Biochemist: How does a nanobody grip a site that mixes hydrophobic side chains with an amide, acidic groups and loop backbone? The target is thiol reductase thioredoxin from Bacillaceae.

Target sequence: MIDWSNNDLNDLIARKQSGLFYLFTPMCGTCQVAGKMLTITEQLLQNLPIGKADLNFLPAVAEKYEIESVPCLLVFKKGELVDKLYAFHSVPYLLEQIQSYELQSQF

Starting nanobody: QLQLVESGGGLVQAGGSMRLSCAASGSFGDYTDGWHRQAPGKQRELVAAIGRTRTDYDDSVKGRFTISRDNTKNTVYLQMNSLKVEDTAVYYCARWEIGDRIETYWGQGTQVTVSS

Predicted structure:
């Protein structure tokens, strides 16, 4: 996963692109496990942008999307937030959830 | 109860310097402190943040502003150098902690006015 700034997220939105944005903090133990699962899941997904950021340095994102806790995965479809995932049960679970959004569909 | 009190604002000429201070009256822990600013007619924006091992700056202030923290005084500083008219805003100190939920505390703000 690539580190994204608020500008990287804004670019994705402005270009009406689909992608995932993973929010964590360094002191979050469950974030370490969730991050490892997402890294594996990313390798199984072709050409889907997946970024990450330390939410401590993105308070505007936390406010705008009403993020309640970390780990959190924001799901964007064609520049619009379509879901927030807080549950990271397994790699198969994440793959199934992410594919259900049809983010790489032309429409 | 945590309180944040800003000081050090005022009027300064372009090219000048100013230091803002934010005294916190409470809590210890793993938190992030930052300075936001809000210019007239604009949304509040993060200017600088300081966490346990990292600092971050908005691109518009990099190289001119420095955030620092004195944990013995529970005080956060913003050193502002090479000030521009565009830096004119109300500056807010904030402290936030991300745990089971996100909690954010705000100061009342201090006016910084940069004249040409």
């Amino acid at each position: 996963m690539i580190d994204w700034s608020n500008n990287d997220l804004n670019d994705l939105i402005a270009r009406k692109q689909s992608g995932l944005f993973y929010l964590f903090t360094p002191m979050c133990g469950t974030c370490q496990v969730a991050g490892k699962m997402l890294t594996i899941t990313e390798q199984l997904l072709q050409n889907l942008p997946i970024g990450k950021a330390d939410l401590n340095f993105l308070p505007a994102v936390a406010e705008k999307y009403e993020i309640e806790s970390v780990p959190c995965l924001l799901v964007f479809k064609k520049g619009e937030l379509v879901d927030k995932l807080y549950a990271f049960h397994s790699v198969p679970y994440l793959l199934e959830q992410i594919q259900s959004y049809e983010l790489q569909s032309q429409f | 109860q945590l309180q944040l009190v800003e000081s050090g604002g005022g009027l300064v000429q372009a090219g000048g310097s100013m230091r803002l201070s934010c005294a916190a009256s409470g809590s210890f822990g793993d938190y992030t402190d930052g300075w936001h600013r809000q210019a007239p007619g604009k949304q509040r924006e993060l200017v600088a943040a300081i966490g346990r091992t990292r600092t971050d700056y908005d691109d518009s202030v990099k190289g001119r502003f420095t955030i620092s923290r004195d944990n013995t005084k529970n005080t956060v500083y913003l050193q502002m150098n090479s000030l521009k008219v565009e830096d004119t805003a109300v500056y807010y100190c904030a402290r936030w902690e991300i745990g089971d939920r996100i909690e954010t505390y705000w100061g009342q703000g201090t006016q910084v006015t940069v004249s040409s």

Structural biologist: It has to cover nonpolar surface while keeping buried polar groups hydrogen-bonded. Every structure and binding outcome here is predicted, and none is measured. Numbering runs sequentially along each chain, not by an antibody scheme, and substitutions are always in the binder.

Biochemist: Take Asp30Pro, Gly51Phe, Glu97Arg and Asp100Ser. Asp30 in CDR1 grazes target Met27, and Gly51 in CDR2 grazes target Phe57. In CDR3, Glu97 has no steady partner and Asp100 brushes target Glu68 and Ser69. Is this variant expected to bind less well than the start?

Structural biologist: Yes, weaker binding is predicted. No reliable pose emerges to explain why.

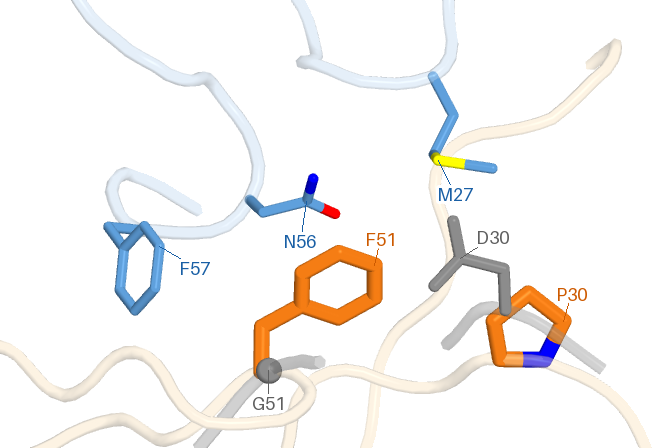
Gly51Phe and Asp30Pro near target Met27, Asn56 and Phe57, with old side chains gray, new ones orange and target residues blue. Each close-up shows one of several predicted models, with close polar atoms joined by dashes; the text follows the consensus of the predictions, so the two can differ.

Biochemist: Does Gly29Ser, at a CDR1 position without steady contacts, improve predicted affinity together with Gly51Tyr?

Structural biologist: No, predicted affinity is about equal, so the starting design remains the current lead. Tyr51 rests against target Pro26, Asn56 and Phe57, without evident benefit.

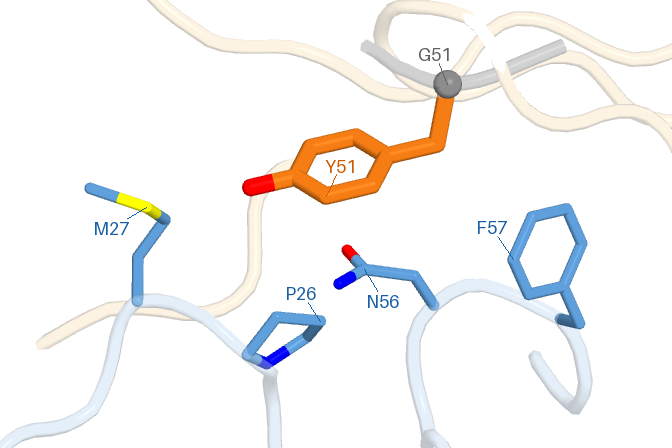
Gly51Tyr beside target Pro26, Met27, Asn56 and Phe57.

Biochemist: What is your verdict on Asp30Ile, Arg52Lys, Asp100Gly and Ile102Leu? Arg52 in CDR2 skims target Met27, while Ile102 in CDR3 lies against target Ile67.

Structural biologist: Unfavourable; predicted binding drops sharply. The pose is uncertain, and no single substitution can be blamed.

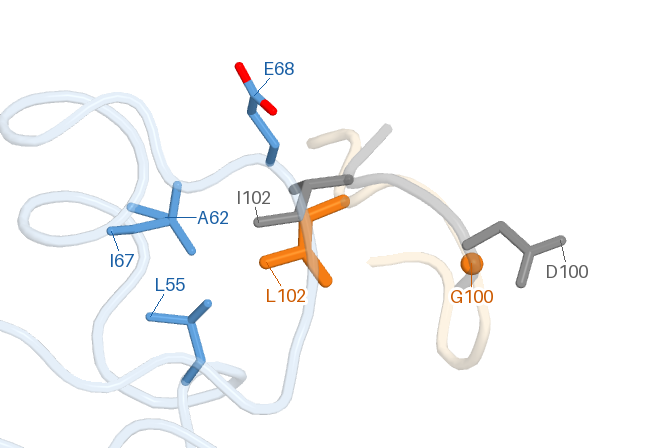
Ile102Leu and Asp100Gly with target Leu55, Ala62, Ile67 and Glu68.

Biochemist: Would you expect Trp96Tyr with Asp100Pro to bind less well? Trp96 in CDR3 touches target Asn56 and Pro59 and hydrogen-bonds to that asparagine's backbone.

Structural biologist: Yes, far weaker binding is expected, with no dependable pose. Losing tryptophan's contacts may be costly in this background.

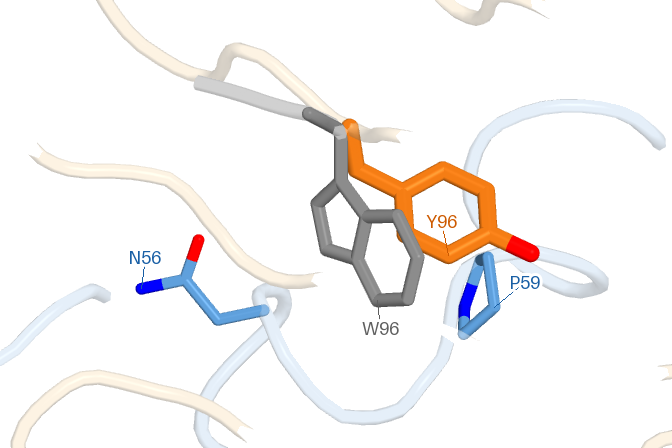
Trp96Tyr beside target Asn56 and Pro59.

Biochemist: Do Gly51Tyr, Thr53Gly, Trp96Tyr and Ile102Thr give better modelled affinity? Of the old residues, only Thr53 in CDR2 lacks a partner.

Structural biologist: Yes, predicted affinity is better, and this variant becomes the current lead. The pose shifts. Tyr51 hydrogen-bonds to target Asn56 and lies against it and Phe57, Tyr96 covers target Pro59, and Thr102 meets target Glu68, pairing backbone to backbone. Gly53 stays unengaged.

Binder Thr32 moves its hydrogen bond to the backbone of target Asn56 and reaches Pro59. Binder Leu46 gains target Ala60, while binder Ala49 leaves target Phe57. Both tyrosines appear in earlier variants without a gain, so I infer that the combination allows a better seating.

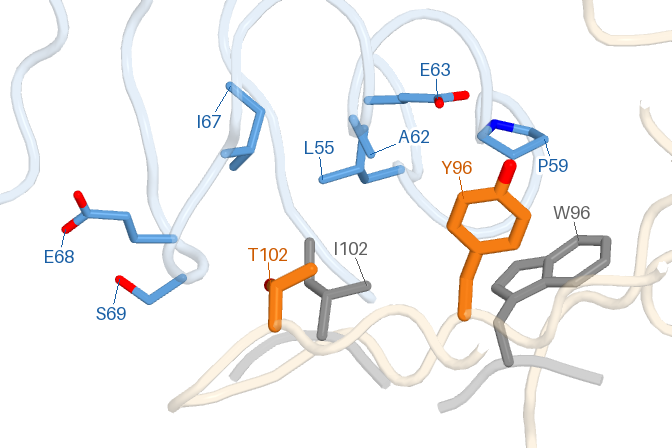
Ile102Thr and Trp96Tyr with target Pro59, Glu63, Ile67 and Glu68.

Biochemist: How do you judge Gly99Ala with Asp100Leu? Gly99 in CDR3 shares a backbone hydrogen bond with target Val70, and Asp100 brushes target residues Glu68 to Val70.

Structural biologist: Unfavourable; computed binding falls steeply, and the pose is unresolved. That pairing may need glycine's small size or flexibility.

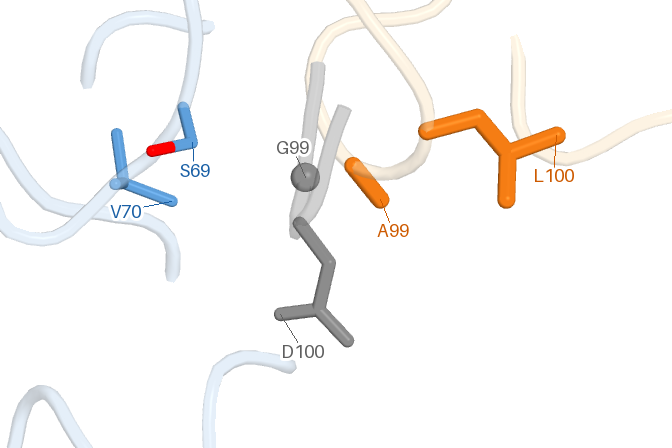
Gly99Ala and Asp100Leu beside target Ser69 and Val70.

Biochemist: Is Arg54Thr with Tyr96Ser expected to weaken binding? Arg54 in CDR2 leans on target Phe57, and Tyr96 on target Pro59.

Structural biologist: Yes, much weaker binding is predicted. No convincing pose appears, but short polar side chains would probably cover those two rings poorly.

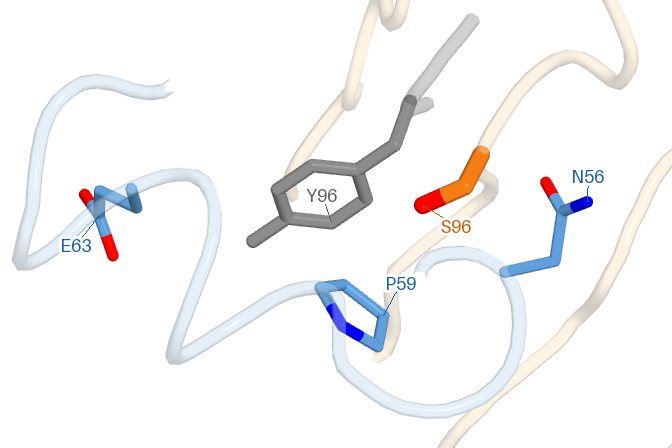
Tyr96Ser with target Asn56, Pro59 and Glu63.

Biochemist: Does Arg54Asn with Gly99Leu, at the contacts with target Phe57 and Val70, raise predicted affinity?

Structural biologist: No, modelled affinity is far poorer. Leucine might crowd the backbone pairing, though there is no trustworthy pose and Asn54 could contribute.

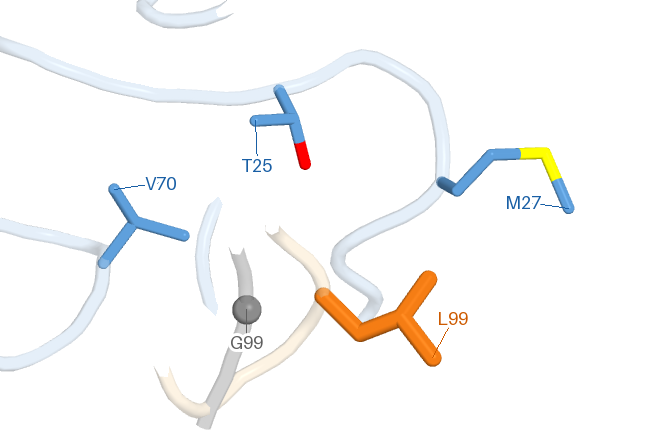
Gly99Leu with target Thr25, Met27 and Val70.

Biochemist: What verdict do Tyr51Phe and Thr102Ile get? The old residues hydrogen-bond to target Asn56 and Glu68, respectively.

Structural biologist: Unfavourable; predicted binding goes down. Phe51 keeps the packing but, lacking a hydroxyl, loses the hydrogen bond. Ile102 retains its backbone bond and adds target Ile67, while binder Gly99 loses its bond to target Val70. Either missing bond could matter.

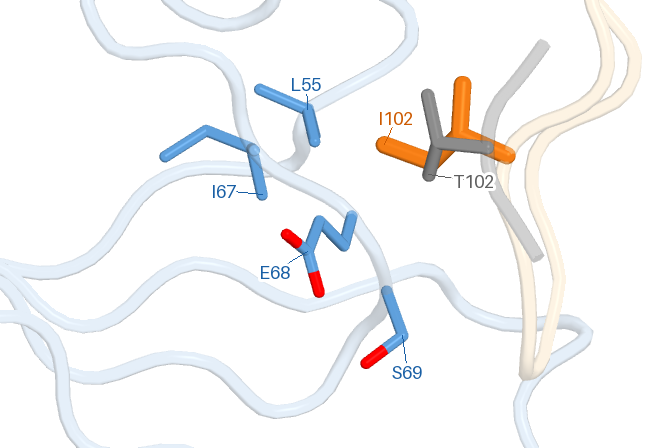
Thr102Ile with target Leu55, Ile67, Glu68 and Ser69.

Biochemist: Is weaker binding expected from Thr32Ser, Tyr51Leu, Arg54Phe and Tyr96Val? Together the old residues hold target Asn56, Phe57 and Pro59.

Structural biologist: Yes, far weaker binding is predicted, without a settled pose. Removing both tyrosines plausibly strips away too much packing surface.

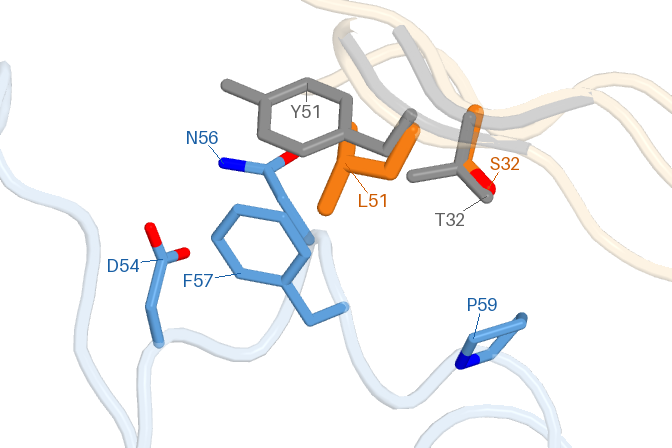
Tyr51Leu and Thr32Ser overlaid on the earlier pose, with target Asn56, Phe57 and Pro59.

Biochemist: Does Glu97Asp with Asp100Pro improve predicted affinity? Glu97 still lacks a partner, and Asp100 only skims target Glu68 to Val70.

Structural biologist: Yes, computed affinity improves, and both join the current lead. The Pro100 backbone hydrogen-bonds to target Ser69, while Asp97 makes no steady contact. Proline may stiffen CDR3 in a useful shape, although its earlier showing with Trp96Tyr suggests that context matters.

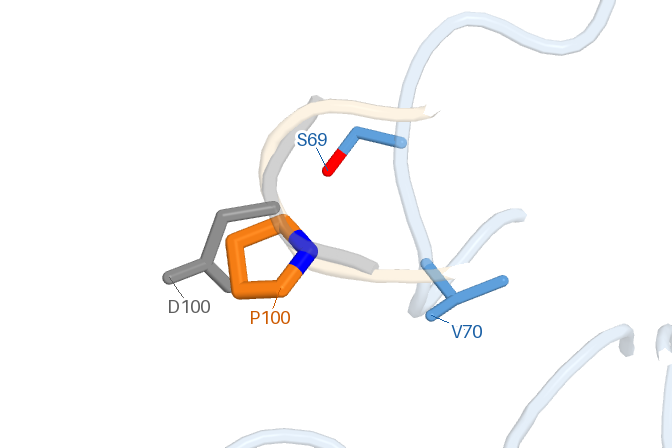
Asp100Pro beside target Ser69 and Val70.

Biochemist: How do you rate Thr32Lys, Arg54Trp, Gly99Tyr and Thr102Asn? Arg54 touches target Phe57, and the others bond to the target backbone at Asn56, Val70 and Glu68.

Structural biologist: Unfavourable; predicted binding plunges. The placement is unclear, but the added bulk may obstruct close approach.

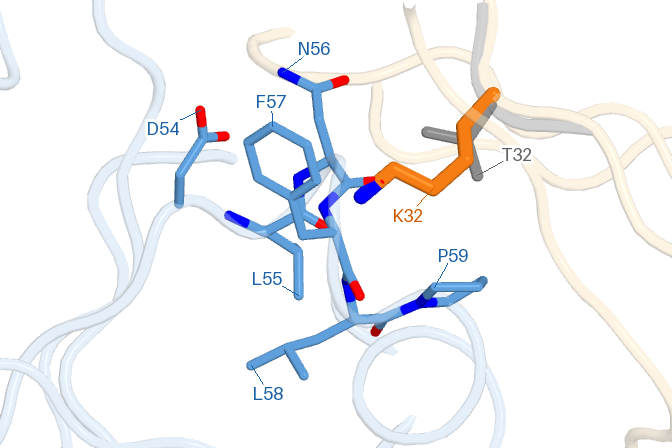
Thr32Lys overlaid on the earlier pose, with target residues Asp54 to Pro59.

Biochemist: Would Thr32Tyr, Tyr51Thr, Tyr96Met and Gly99Asn be expected to bind less well? These positions engage target Asn56, Phe57, Pro59 and Val70.

Structural biologist: Yes, much weaker binding is expected. With four contact residues changed and no credible pose, the causes are inseparable.

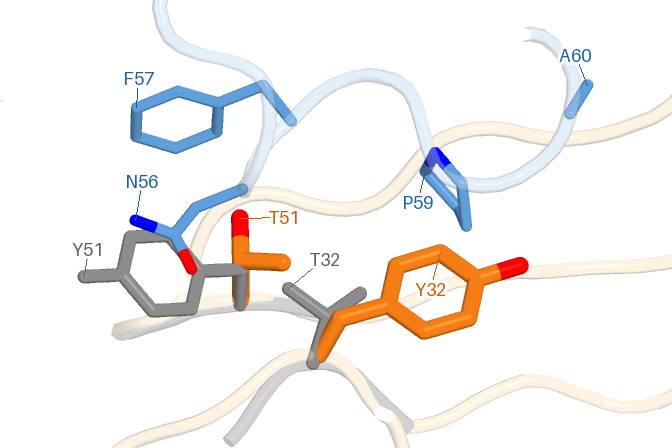
Thr32Tyr and Tyr51Thr overlaid on the earlier pose, with target Asn56, Phe57, Pro59 and Ala60.

Biochemist: Does Phe28Ile in CDR1, with Arg52Gly, give better computed affinity? Neither old residue steadily touches the target in the current lead.

Structural biologist: No, predicted affinity is far poorer, with no reliable pose. Contacts don't explain it; perhaps these residues support the loops' shapes.

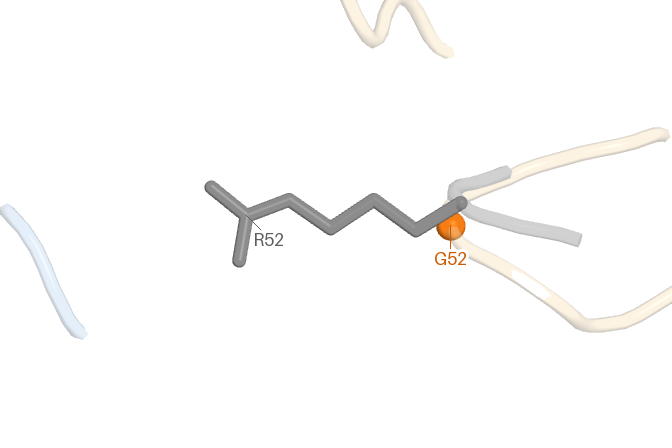
Arg52Gly overlaid on the earlier pose, with no target residue close enough to draw.

Biochemist: And your verdict on Asp33Met in CDR1 with Glu103Lys in CDR3? These positions also lack steady partners.

Structural biologist: Favourable; modelled binding goes up, making this the current lead. Neither new residue engages the target, but binder Tyr96 and Thr104 now touch target Glu63, Thr104 with a hydrogen bond. Removing two negative charges and adding a positive one may ease approach to this acidic patch, or reshape the loops.

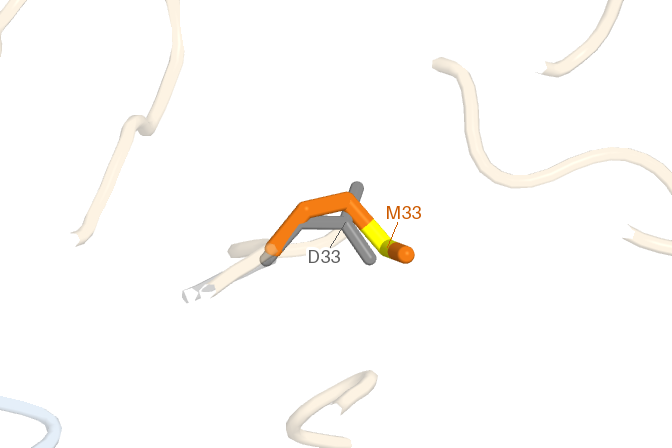
Asp33Met, with no target residue close enough to draw.

Biochemist: Would you expect Thr32Val, Tyr51Leu, Arg54Trp and Thr102Glu to weaken binding? The first three positions cover target Asn56, Phe57 and Pro59, and Thr102 now lies against target Ile67 and Glu68.

Structural biologist: Yes, far weaker binding is expected. The pose is doubtful, but Glu102 could repel target Glu68, and position 51 again loses its ring.

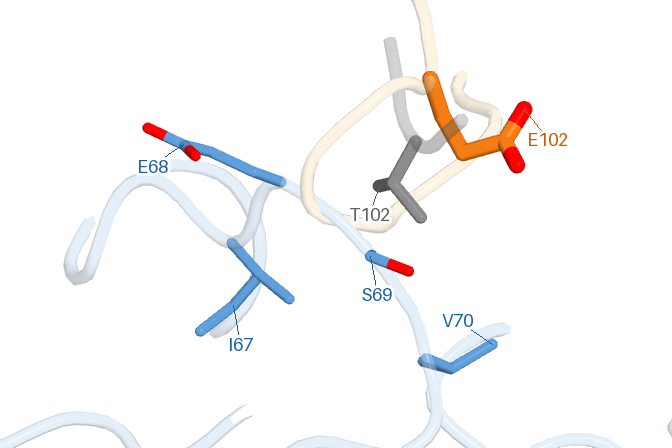
Thr102Glu overlaid on the earlier pose, with target residues Ile67 to Val70.

Biochemist: Does Ile98Lys with Thr102Arg improve modelled affinity? Ile98 in CDR3 nestles among target Thr25, Leu55, Asn56 and Val70, while Thr102 pairs with target Glu68.

Structural biologist: No, computed affinity is much poorer, with no clear pose. Burying lysine in that partly hydrophobic hollow is probably costly, though arginine may contribute.

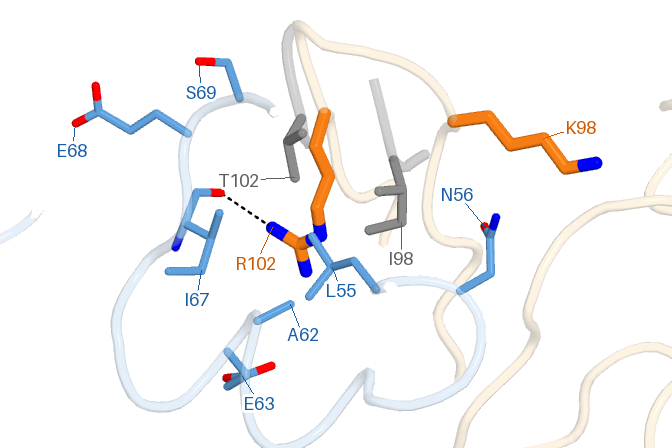
Thr102Arg and Ile98Lys with target Leu55, Asn56, Glu63, Ile67 and Glu68.

Biochemist: Which design is best overall?

Structural biologist: The one carrying Asp33Met, Gly51Tyr, Thr53Gly, Trp96Tyr, Glu97Asp, Asp100Pro, Ile102Thr and Glu103Lys. It is predicted to bind far better than the start, with moderate confidence in its interface.

Final sequence: QLQLVESGGGLVQAGGSMRLSCAASGSFGDYTMGWHRQAPGKQRELVAAIYRGRTDYDDSVKGRFTISRDNTKNTVYLQMNSLKVEDTAVYYCARYDIGPRTKTYWGQGTQVTVSS

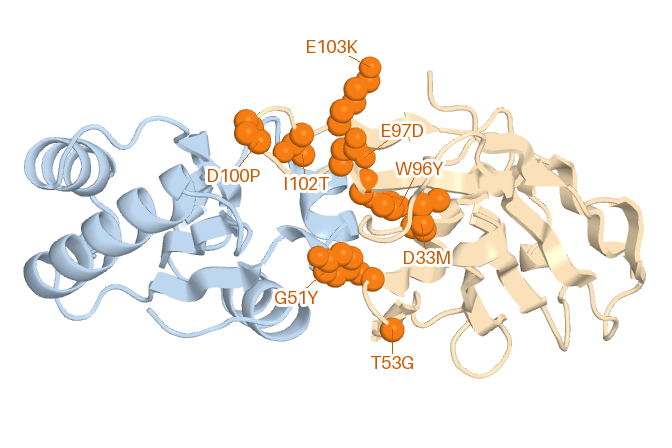
The final complex, with the target pale blue, the binder pale orange and side chains that differ from the start as orange spheres.

Biochemist: So what does this target want from a binder?

Structural biologist: The predictions favour covering target Asn56, Phe57 and Pro59 with binder tyrosines at 51 and 96, a small hydrogen-bonding Thr32 and a long Arg54. In CDR3 they favour hydrophobic Ile98, followed by Gly99, Pro100 and Thr102, whose backbones bond to target Val70, Ser69 and Glu68. Binder Tyr96, Thr104 and Trp106 meet target Glu63, possibly helped by a less acidic binder.

They disfavour variants that enlarge Gly99, charge positions 98 or 102, or remove the tyrosine rings, and they suggest caution with binder Phe28 and Arg52 despite their lack of steady contacts. Every variant combines substitutions, so each single-position preference remains an inference.